# Tuning a nanobody against a SiaC family protein

The target is a SiaC family regulatory phosphoprotein domain-containing protein from Desulfobacterales, possibly just one domain of it.

Target sequence: MDNLNIQQTENSLAVSFNATSGVMRVEGVSYPEDPMVFFVSLKTWLRDYMAKIRGPLTLDLKLDYLNSSSTKCLLDFIETLEDYHNNGADVKINWYYDEDDDNIEEMGEDLAEDLSVPFNLIVC

Starting nanobody: DVQLQASGGGSVQAGGSLRLSCVASQNIQIFRRLGWYRQVPGSQRERVALIRGDKIKIAGSVEGRFTISRDNAKNSIYLQMNNLKPEDSAVYYCRARRRNEYWGQGTQVTVSS

Co-folded model of the target and the binder:
């Protein structure tokens, strides 16, 4: 299966999903008009990986800003990963945050408390 | 529902000290973040001091002058303010957060030159 690469825009995320390594990277800001449309590609790739490769997955998140609708889409994506982990797969999530960005750190703390999948808060 | 009661504000001459107190209606150990913020009219609230888990952060504008502390037995958070300056004049608010955030009602600090 192919890798997924989406170039960052001023209001949408950069995406780099690697089928060989199982490393999924998502960076930047998200306040597009319709984040559900943007996330369809990510969810399709994830489902294909889980069906065809069935390998380990790492999600690296370095987010600068998400609006509420993008946050809901991200949470749905993360729930799919948690289900994969709960079915025996090797999954971890790395949440990168700037020390001065209280909003991003607070979001990561809330997610880490809610999830059973390994979730690492990493200052950078 | 959590209630925070802030107190200890007042008027003081420049160079003076004040200690603010914030008493929570619940055990403050349940919160991940405990902090003090300040606001002058027409401006956004700015973080002055924060306890996050085991770590303390102090705003650069008050570093070396302000200290945040907690007393879990008294469900209380404190801000010790030393060497006060006129620019420290503001309403000071305490904040407690774990998923939901709660704010104190504010206590006025006025520093005269």
């Amino acid at each position: 299966m192919d890798n997924l690469n989406i170039q960052q825009t001023e209001n949408s995320l950069a995406v780099s999903f690697n089928a060989t390594s199982g490393v999924m990277r998502v960076e930047g800001v998200s306040y597009p008009e319709d984040p559900m449309v943007f996330f369809v590609s990510l969810k399709t790739w994830l489902r294909d990986y889980m069906a065809k490769i069935r390998g380990p997955l790492t999600l690296d998140l370095k987010l600068d800003y998400l609006n509420s609708s993008s946050t809901k889409c991200l949470l749905d994506f993360i729930e799919t990963l948690e289900d994969y982990h709960n079915n025996g797969a090797d999954v971890k999530i790395n949440w990168y945050y700037d020390e001065d960005d209280d909003n991003i750190e607070e979001m990561g703390e809330d997610l880490a408390e809610d999830l059973s999948v390994p979730f690492n808060l990493i200052v950078c | 529902d959590v209630q925070l009661q802030a107190s200890g504000g007042g008027s003081v001459q420049a160079g003076g000290s004040l200690r603010l107190s914030c008493v929570a209606s619940q055990n403050i150990q349940i919160f991940r973040r405990l902090g003090w913020y300040r606001q002058v009219p027409g401006s956004q609230r700015e973080r002055v001091a924060l306890i996050r888990g085991d770590k303390i952060k102090i705003a650069g504008s008050v570093e070396g002058r302000f200290t945040i502390s907690r007393d879990n037995a008294k469900n209380s958070i404190y801000l010790q303010m030393n060497n006060l300056k006129p620019e420290d004049s503001a309403v000071y608010y305490c904040r407690a957060r774990r998923r939901n955030e709660y704010w104190g009602q504010g206590t006025q600090v006025t520093v005269s030159s």

The nanobody sits against an acidic, mostly helical stretch running from the target's Glu99 to Asp114, which it meets with arginines from all three CDRs and the framework, plus Lys57. Numbering is sequential along each chain, with no antibody scheme. Every substitution is in the binder, and every Asp and Glu named is the target's. All structures and binding effects here are computed, not measured.

## Mutant 1

Arg32 forms salt bridges with Glu109 and Glu113, Arg33 with Asp102, Glu105, Glu106 and Glu109, and Arg99 with Asp114. What would you expect from R32K/R33H/R99K?

Expect weaker binding. Lys99 keeps its bridge, but Lys32 reaches only Glu113, and His33 trades its bridges for packing and a hydrogen bond to Glu109. The thinner charge network in CDR1 may be responsible.

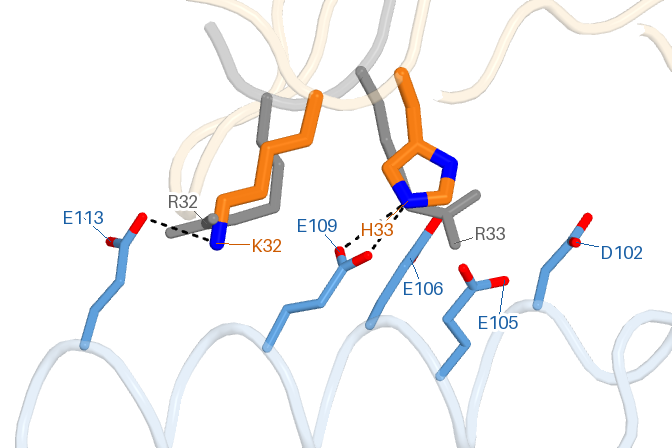
R33H and R32K near Asp102, Glu105, Glu106, Glu109 and Glu113, with old side chains gray, new ones orange and target residues blue. These views use one predicted model apiece and draw its polar contacts as dashes; the discussion ignores those that don't recur across predictions.

## Mutant 2

Arg52 pairs with Glu105, Arg97 with Glu106 and Asp110, and Arg99 with Asp114. Would R52H/R97F/R99G tighten or loosen the grip?

Loosen it greatly, by prediction. No reliable pose emerges, perhaps because three positive charges go at once.

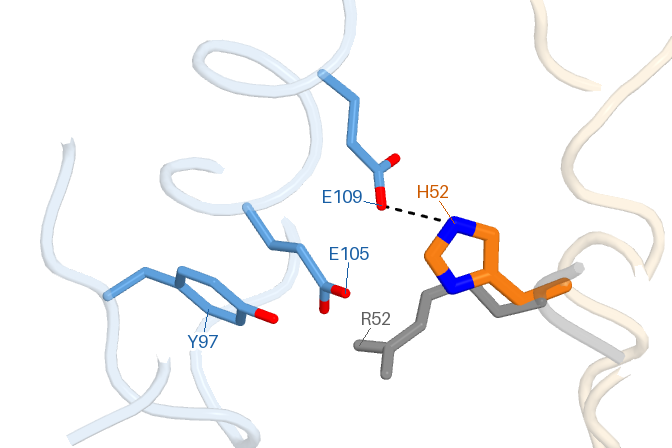
R52H beside the target's Tyr97, Glu105 and Glu109.

## Mutant 3

Arg52 and Arg97 have those same partners, while framework-adjacent Ile58 in CDR2 makes no steady contact. Does R52H/I58L/R97Y improve, impair or maintain binding?

It is predicted to improve it, and becomes the running best. Tyr97 packs against Glu106 and Asp110 and hydrogen-bonds to Asp110, while His52 hydrogen-bonds to Glu109. Leu58 stays off the target, and Lys57 loses its links to Glu99 and Glu105. Tyrosine's ring and hydroxyl may suit this helix, though no substitution is isolated.

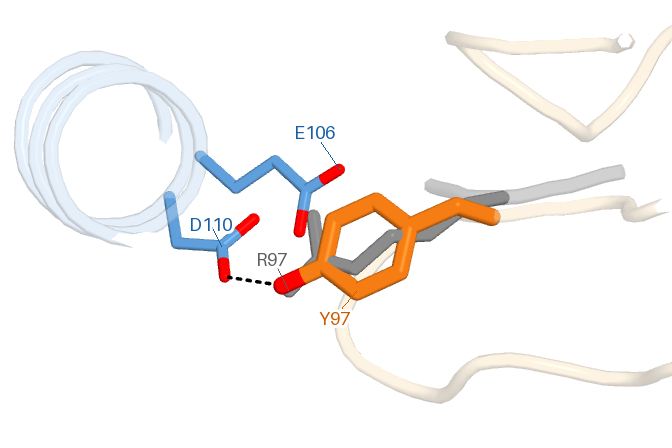
R97Y beside Glu106 and Asp110.

## Mutant 4

In CDR3, Arg95 pairs with Glu106, Arg98 with Glu113, and Arg99 now with both Glu113 and Asp114. Could R95W/R98K/R99V give a tighter hold?

No, the predicted hold is far looser, with no dependable pose. Two hydrophobic side chains probably make poor partners for these carboxylates.

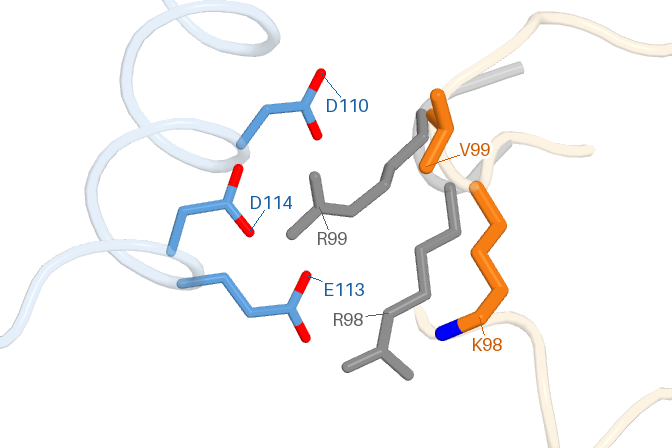
R99V and R98K overlaid on the earlier design's pose, near Asp110, Glu113 and Asp114.

## Mutant 5

Arg33 in CDR1 still bridges Asp102, Glu105, Glu106 and Glu109. What would you expect from R33T alone?

Expect weaker binding. Thr33 makes just a hydrogen bond to Glu106. Framework Arg47 gains a bridge to Asp100 and His52 settles against Glu105, but these apparently do not repay the loss.

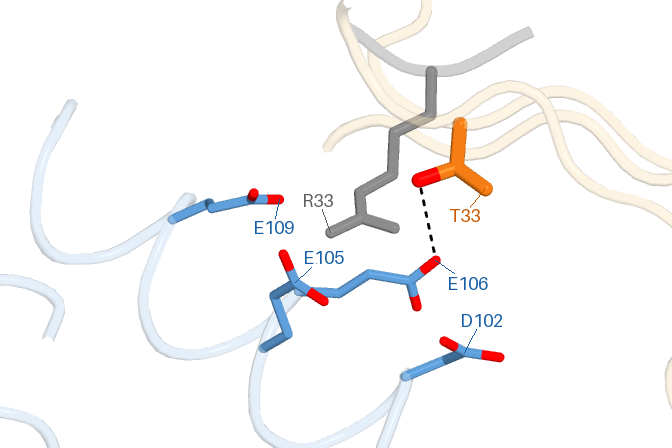
R33T among Asp102, Glu105, Glu106 and Glu109.

## Mutant 6

Arg99 spans Glu113 and Asp114. Would R99K alone tighten or loosen the grip?

Tighten it, the prediction says, and this is the new running best. Lys99 gives up Glu113 but keeps Asp114, rests against Asp110 and hydrogen-bonds to it through the binder's backbone. The slimmer side chain may let the loop sit closer while staying charged.

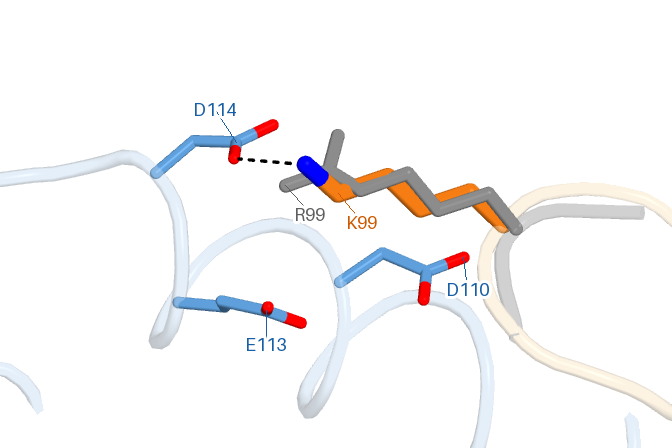
R99K near Asp110, Glu113 and Asp114.

## Mutant 7

His52 hydrogen-bonds to Glu109, Tyr97 lies against Glu106 and bonds to Asp110, and Arg98 pairs with Glu113. Does H52K/Y97F/R98K improve, impair or maintain binding?

It likely impairs it badly, as the model finds no convincing pose. Phenylalanine lacks the hydroxyl that could bond to Asp110, though either lysine might also contribute.

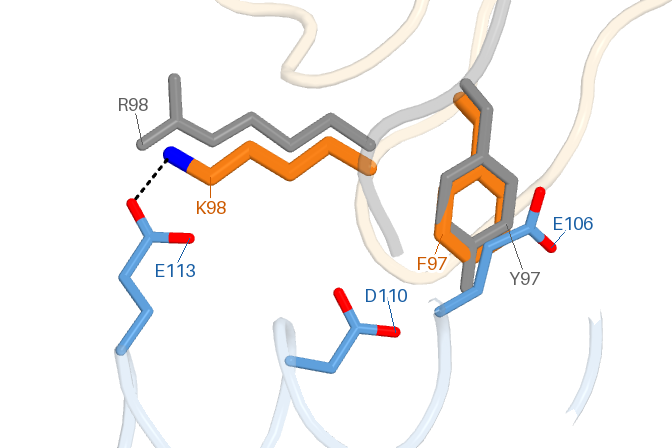
Y97F and R98K near Glu106, Asp110 and Glu113.

## Mutant 8

Arg33 holds its acidic cluster, Tyr97 touches Glu106 and Asp110, and Arg98 holds Glu113. Could R33Y/Y97H/R98N give a tighter hold?

No, a far looser one is predicted. The placement is too uncertain to read contacts, but removing two charges while shortening the ring at 97 is a plausible cause.

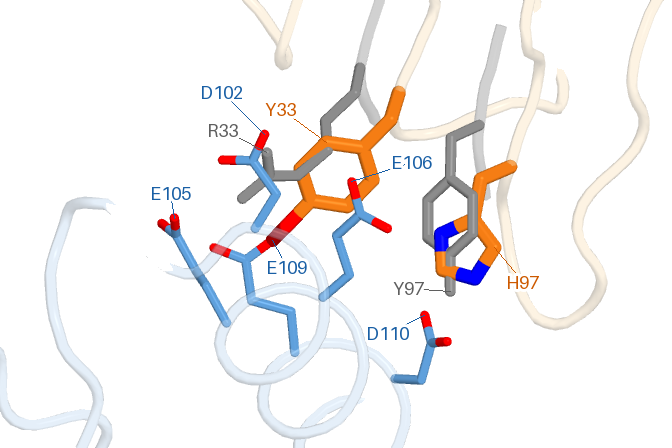
R33Y and Y97H near Asp102, Glu105, Glu106, Glu109 and Asp110.

## Mutant 9

Tyr97 packs on Glu106 and Asp110 and donates a hydrogen bond to the latter. What would you expect from Y97L alone?

Expect much weaker binding, with no trustworthy pose. Leucine has neither a flat ring nor a hydroxyl, which suggests that hydrophobic bulk is not enough here.

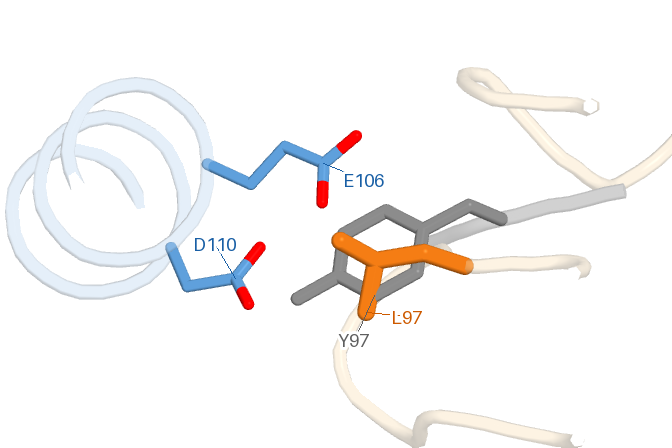
Y97L beside Glu106 and Asp110.

## Mutant 10

Arg32 now bridges Glu109, Asp110 and Glu113, Arg33 holds its cluster, and Tyr97 meets Glu106 and Asp110. Would R32S/R33F/Y97S tighten or loosen the grip?

Loosen it sharply, in the model, which cannot place the binder with confidence. CDR1 loses both arginines, and serine is probably too short to stand in for Tyr97.

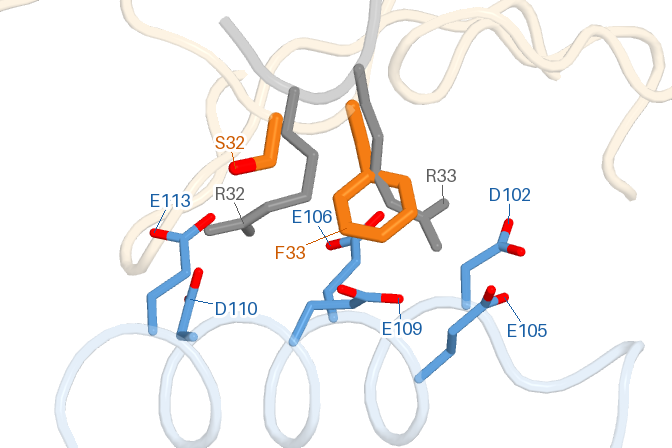
R33F and R32S along the acidic stretch from Asp102 to Glu113.

## Mutant 11

Arg95 pairs with Glu106, Arg98 with Glu113, and Lys99 touches Asp110 and Asp114. Does R95G/R98L/K99R improve, impair or maintain binding?

It likely impairs it severely, and no clear pose results. The substitutions undo the favorable lysine and remove two salt-bridging residues, so the cost may be shared.

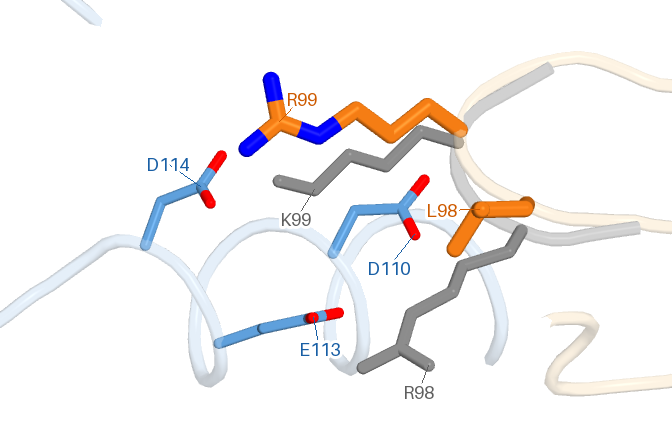
K99R and R98L overlaid on the earlier design's pose, near Asp110, Glu113 and Asp114.

## Mutant 12

His52 in CDR2 hydrogen-bonds to Glu109. Could H52Y give a tighter hold?

No, the computed hold is far looser. Tyr52 only grazes Glu105 and Glu109, so its larger rigid ring may be unable to aim a donor at either.

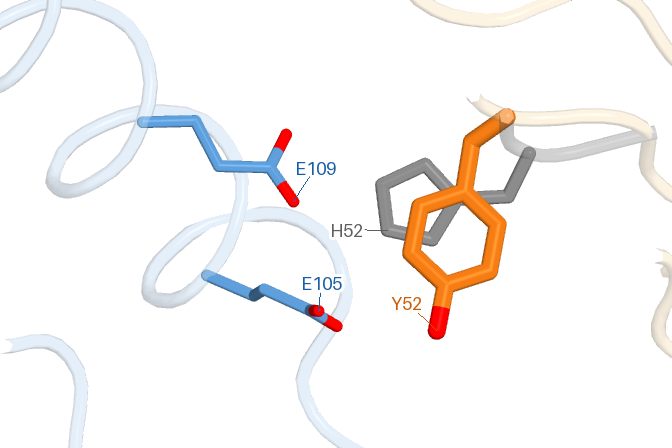
H52Y beside Glu105 and Glu109.

## Mutant 13

His52 bonds to Glu109, Tyr97 meets Glu106 and Asp110, and Lys99 meets Asp110 and Asp114. What would you expect from H52K/Y97T/K99Q?

Expect much weaker binding. Lys52 bridges Glu105 and Glu109, but Thr97 and Gln99 make no lasting contact, and Arg33 shifts from Asp102 and Glu105 toward Asp110. New salt bridges apparently cannot make up for the lost CDR3 contacts.

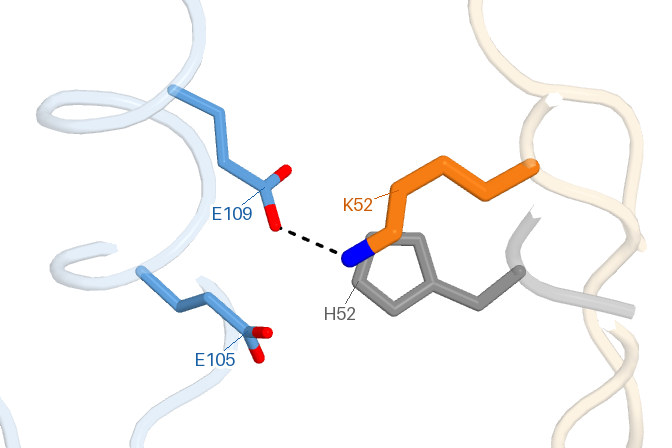
H52K beside Glu105 and Glu109.

## Mutant 14

Arg33 packs on Glu106 and bridges it along with Asp102, Glu105 and Glu109. Would R33M tighten or loosen the grip?

Loosen it greatly, by prediction, leaving no credible pose. Methionine keeps much of arginine's length but probably offers the surrounding carboxylates no polar partner.

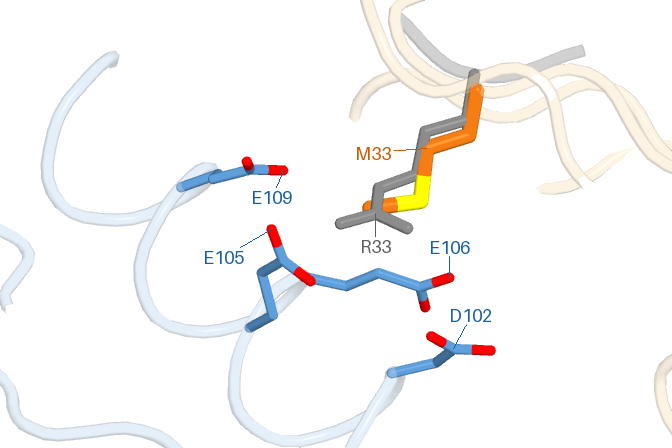
R33M among Asp102, Glu105, Glu106 and Glu109.

## Mutant 15

Arg33 holds that same cluster, His52 bonds to Glu109, and Arg98 pairs with Glu113. Does R33S/H52N/R98Y improve, impair or maintain binding?

It is predicted to improve it, and becomes the running best. Ser33 hydrogen-bonds to Glu106, Asn52 keeps the bond to Glu109, and Tyr98 both packs on and bonds to Glu113. Arg32 gains packing on Glu106 and Asp110 and Arg47 reaches Asp100, while Lys99 stops packing on Asp110. A closer fit may offset the lost charges. Threonine at 33 made the same bond yet fared worse, so serine cannot be credited alone.

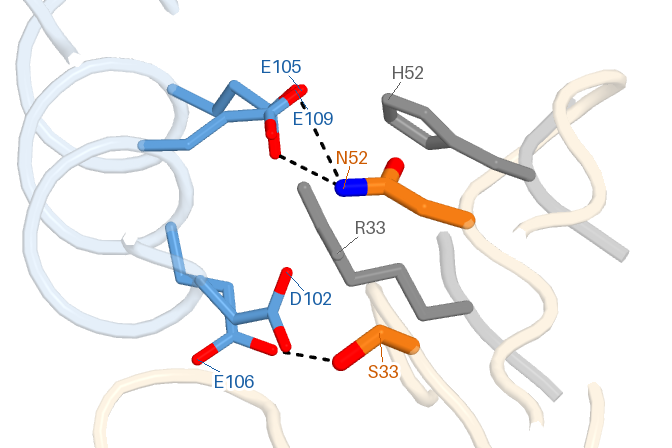
R33S and H52N near Asp102, Glu105, Glu106 and Glu109.

## Mutant 16

Arg32 now lies along the helix and bridges Asp110 and Glu113, Asn52 bonds to Glu109, and Tyr97 meets Glu106 and Asp110. Could R32L/N52T/Y97I give a tighter hold?

No, a far looser one is expected, and the pose is unresolved. Leucine and isoleucine probably leave Asp110 short of polar partners.

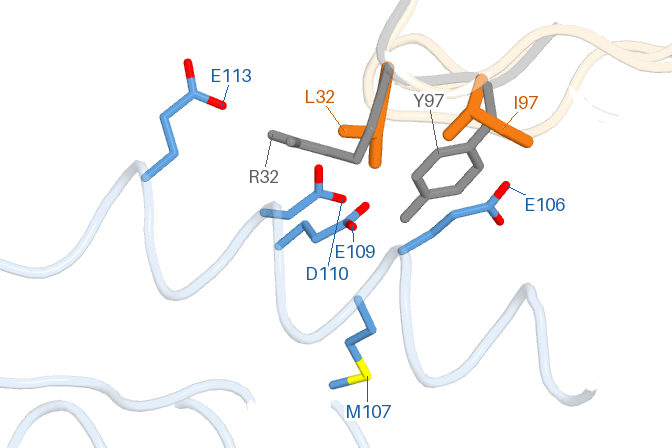
R32L and Y97I overlaid on the earlier design's pose, near the target's Glu106, Met107, Glu109, Asp110 and Glu113.

## Mutant 17

In the running best, Lys57 of CDR2 again bonds to the backbone of Glu99, and it bridges Asp102 and Glu105. What would you expect from K57I?

Expect much weaker binding. Ile57 makes no steady contact, and the binder's Lys55 loses its bridge to Glu109, suggesting that Lys57 helps seat the whole loop in this design.

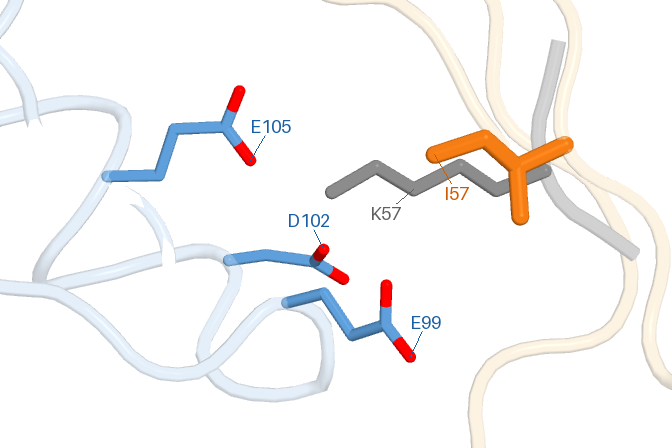
K57I near Glu99, Asp102 and Glu105.

## Mutant 18

Tyr97 still packs on Glu106 and Asp110 and bonds to Asp110. Would Y97I alone tighten or loosen the grip?

Loosen it drastically, the model predicts, with no reliable pose. Like leucine, isoleucine presumably cannot replace the ring and hydroxyl, and this could by itself explain mutant 16.

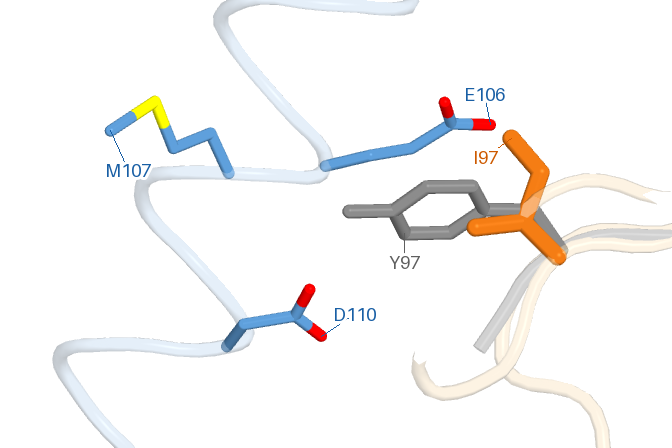
Y97I overlaid on the earlier design's pose, near the target's Glu106, Met107 and Asp110.

## What does this target want?

The best design is mutant 15, which differs from the start by R33S/R52N/I58L/R97Y/R98Y/R99K. It has a confidently modelled interface and is predicted to bind far better.

Final nanobody: DVQLQASGGGSVQAGGSLRLSCVASQNIQIFRSLGWYRQVPGSQRERVALINGDKIKLAGSVEGRFTISRDNAKNSIYLQMNNLKPEDSAVYYCRAYYKNEYWGQGTQVTVSS

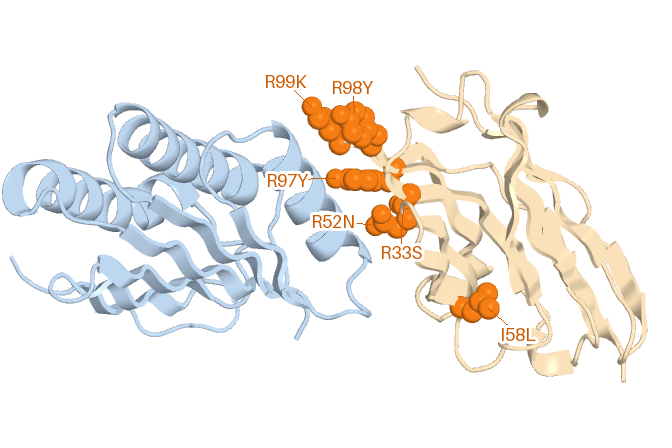
The final complex, with the target pale blue, the binder pale orange and side chains that differ from the start as orange spheres.

The predictions favor positive charges mixed with neutral hydrogen-bond donors. Single substitutions support tyrosine over leucine or isoleucine at binder position 97, against Glu106 and Asp110. They also support lysine at 99, facing Asp114, and at 57, facing Asp102 and Glu105. Arg32, Arg47, Lys55 and Arg95 supply further salt bridges, though none is tested alone. Ser33, Asn52 and Tyr98 are favored as a set, bonding to Glu106, Glu109 and Glu113 respectively.

The predictions disfavor nonpolar replacements for polar contacts, particularly at 33, 57 and 97, and a tyrosine at 52. Even on this acidic surface, they reward well-placed donors and packing over sheer positive charge.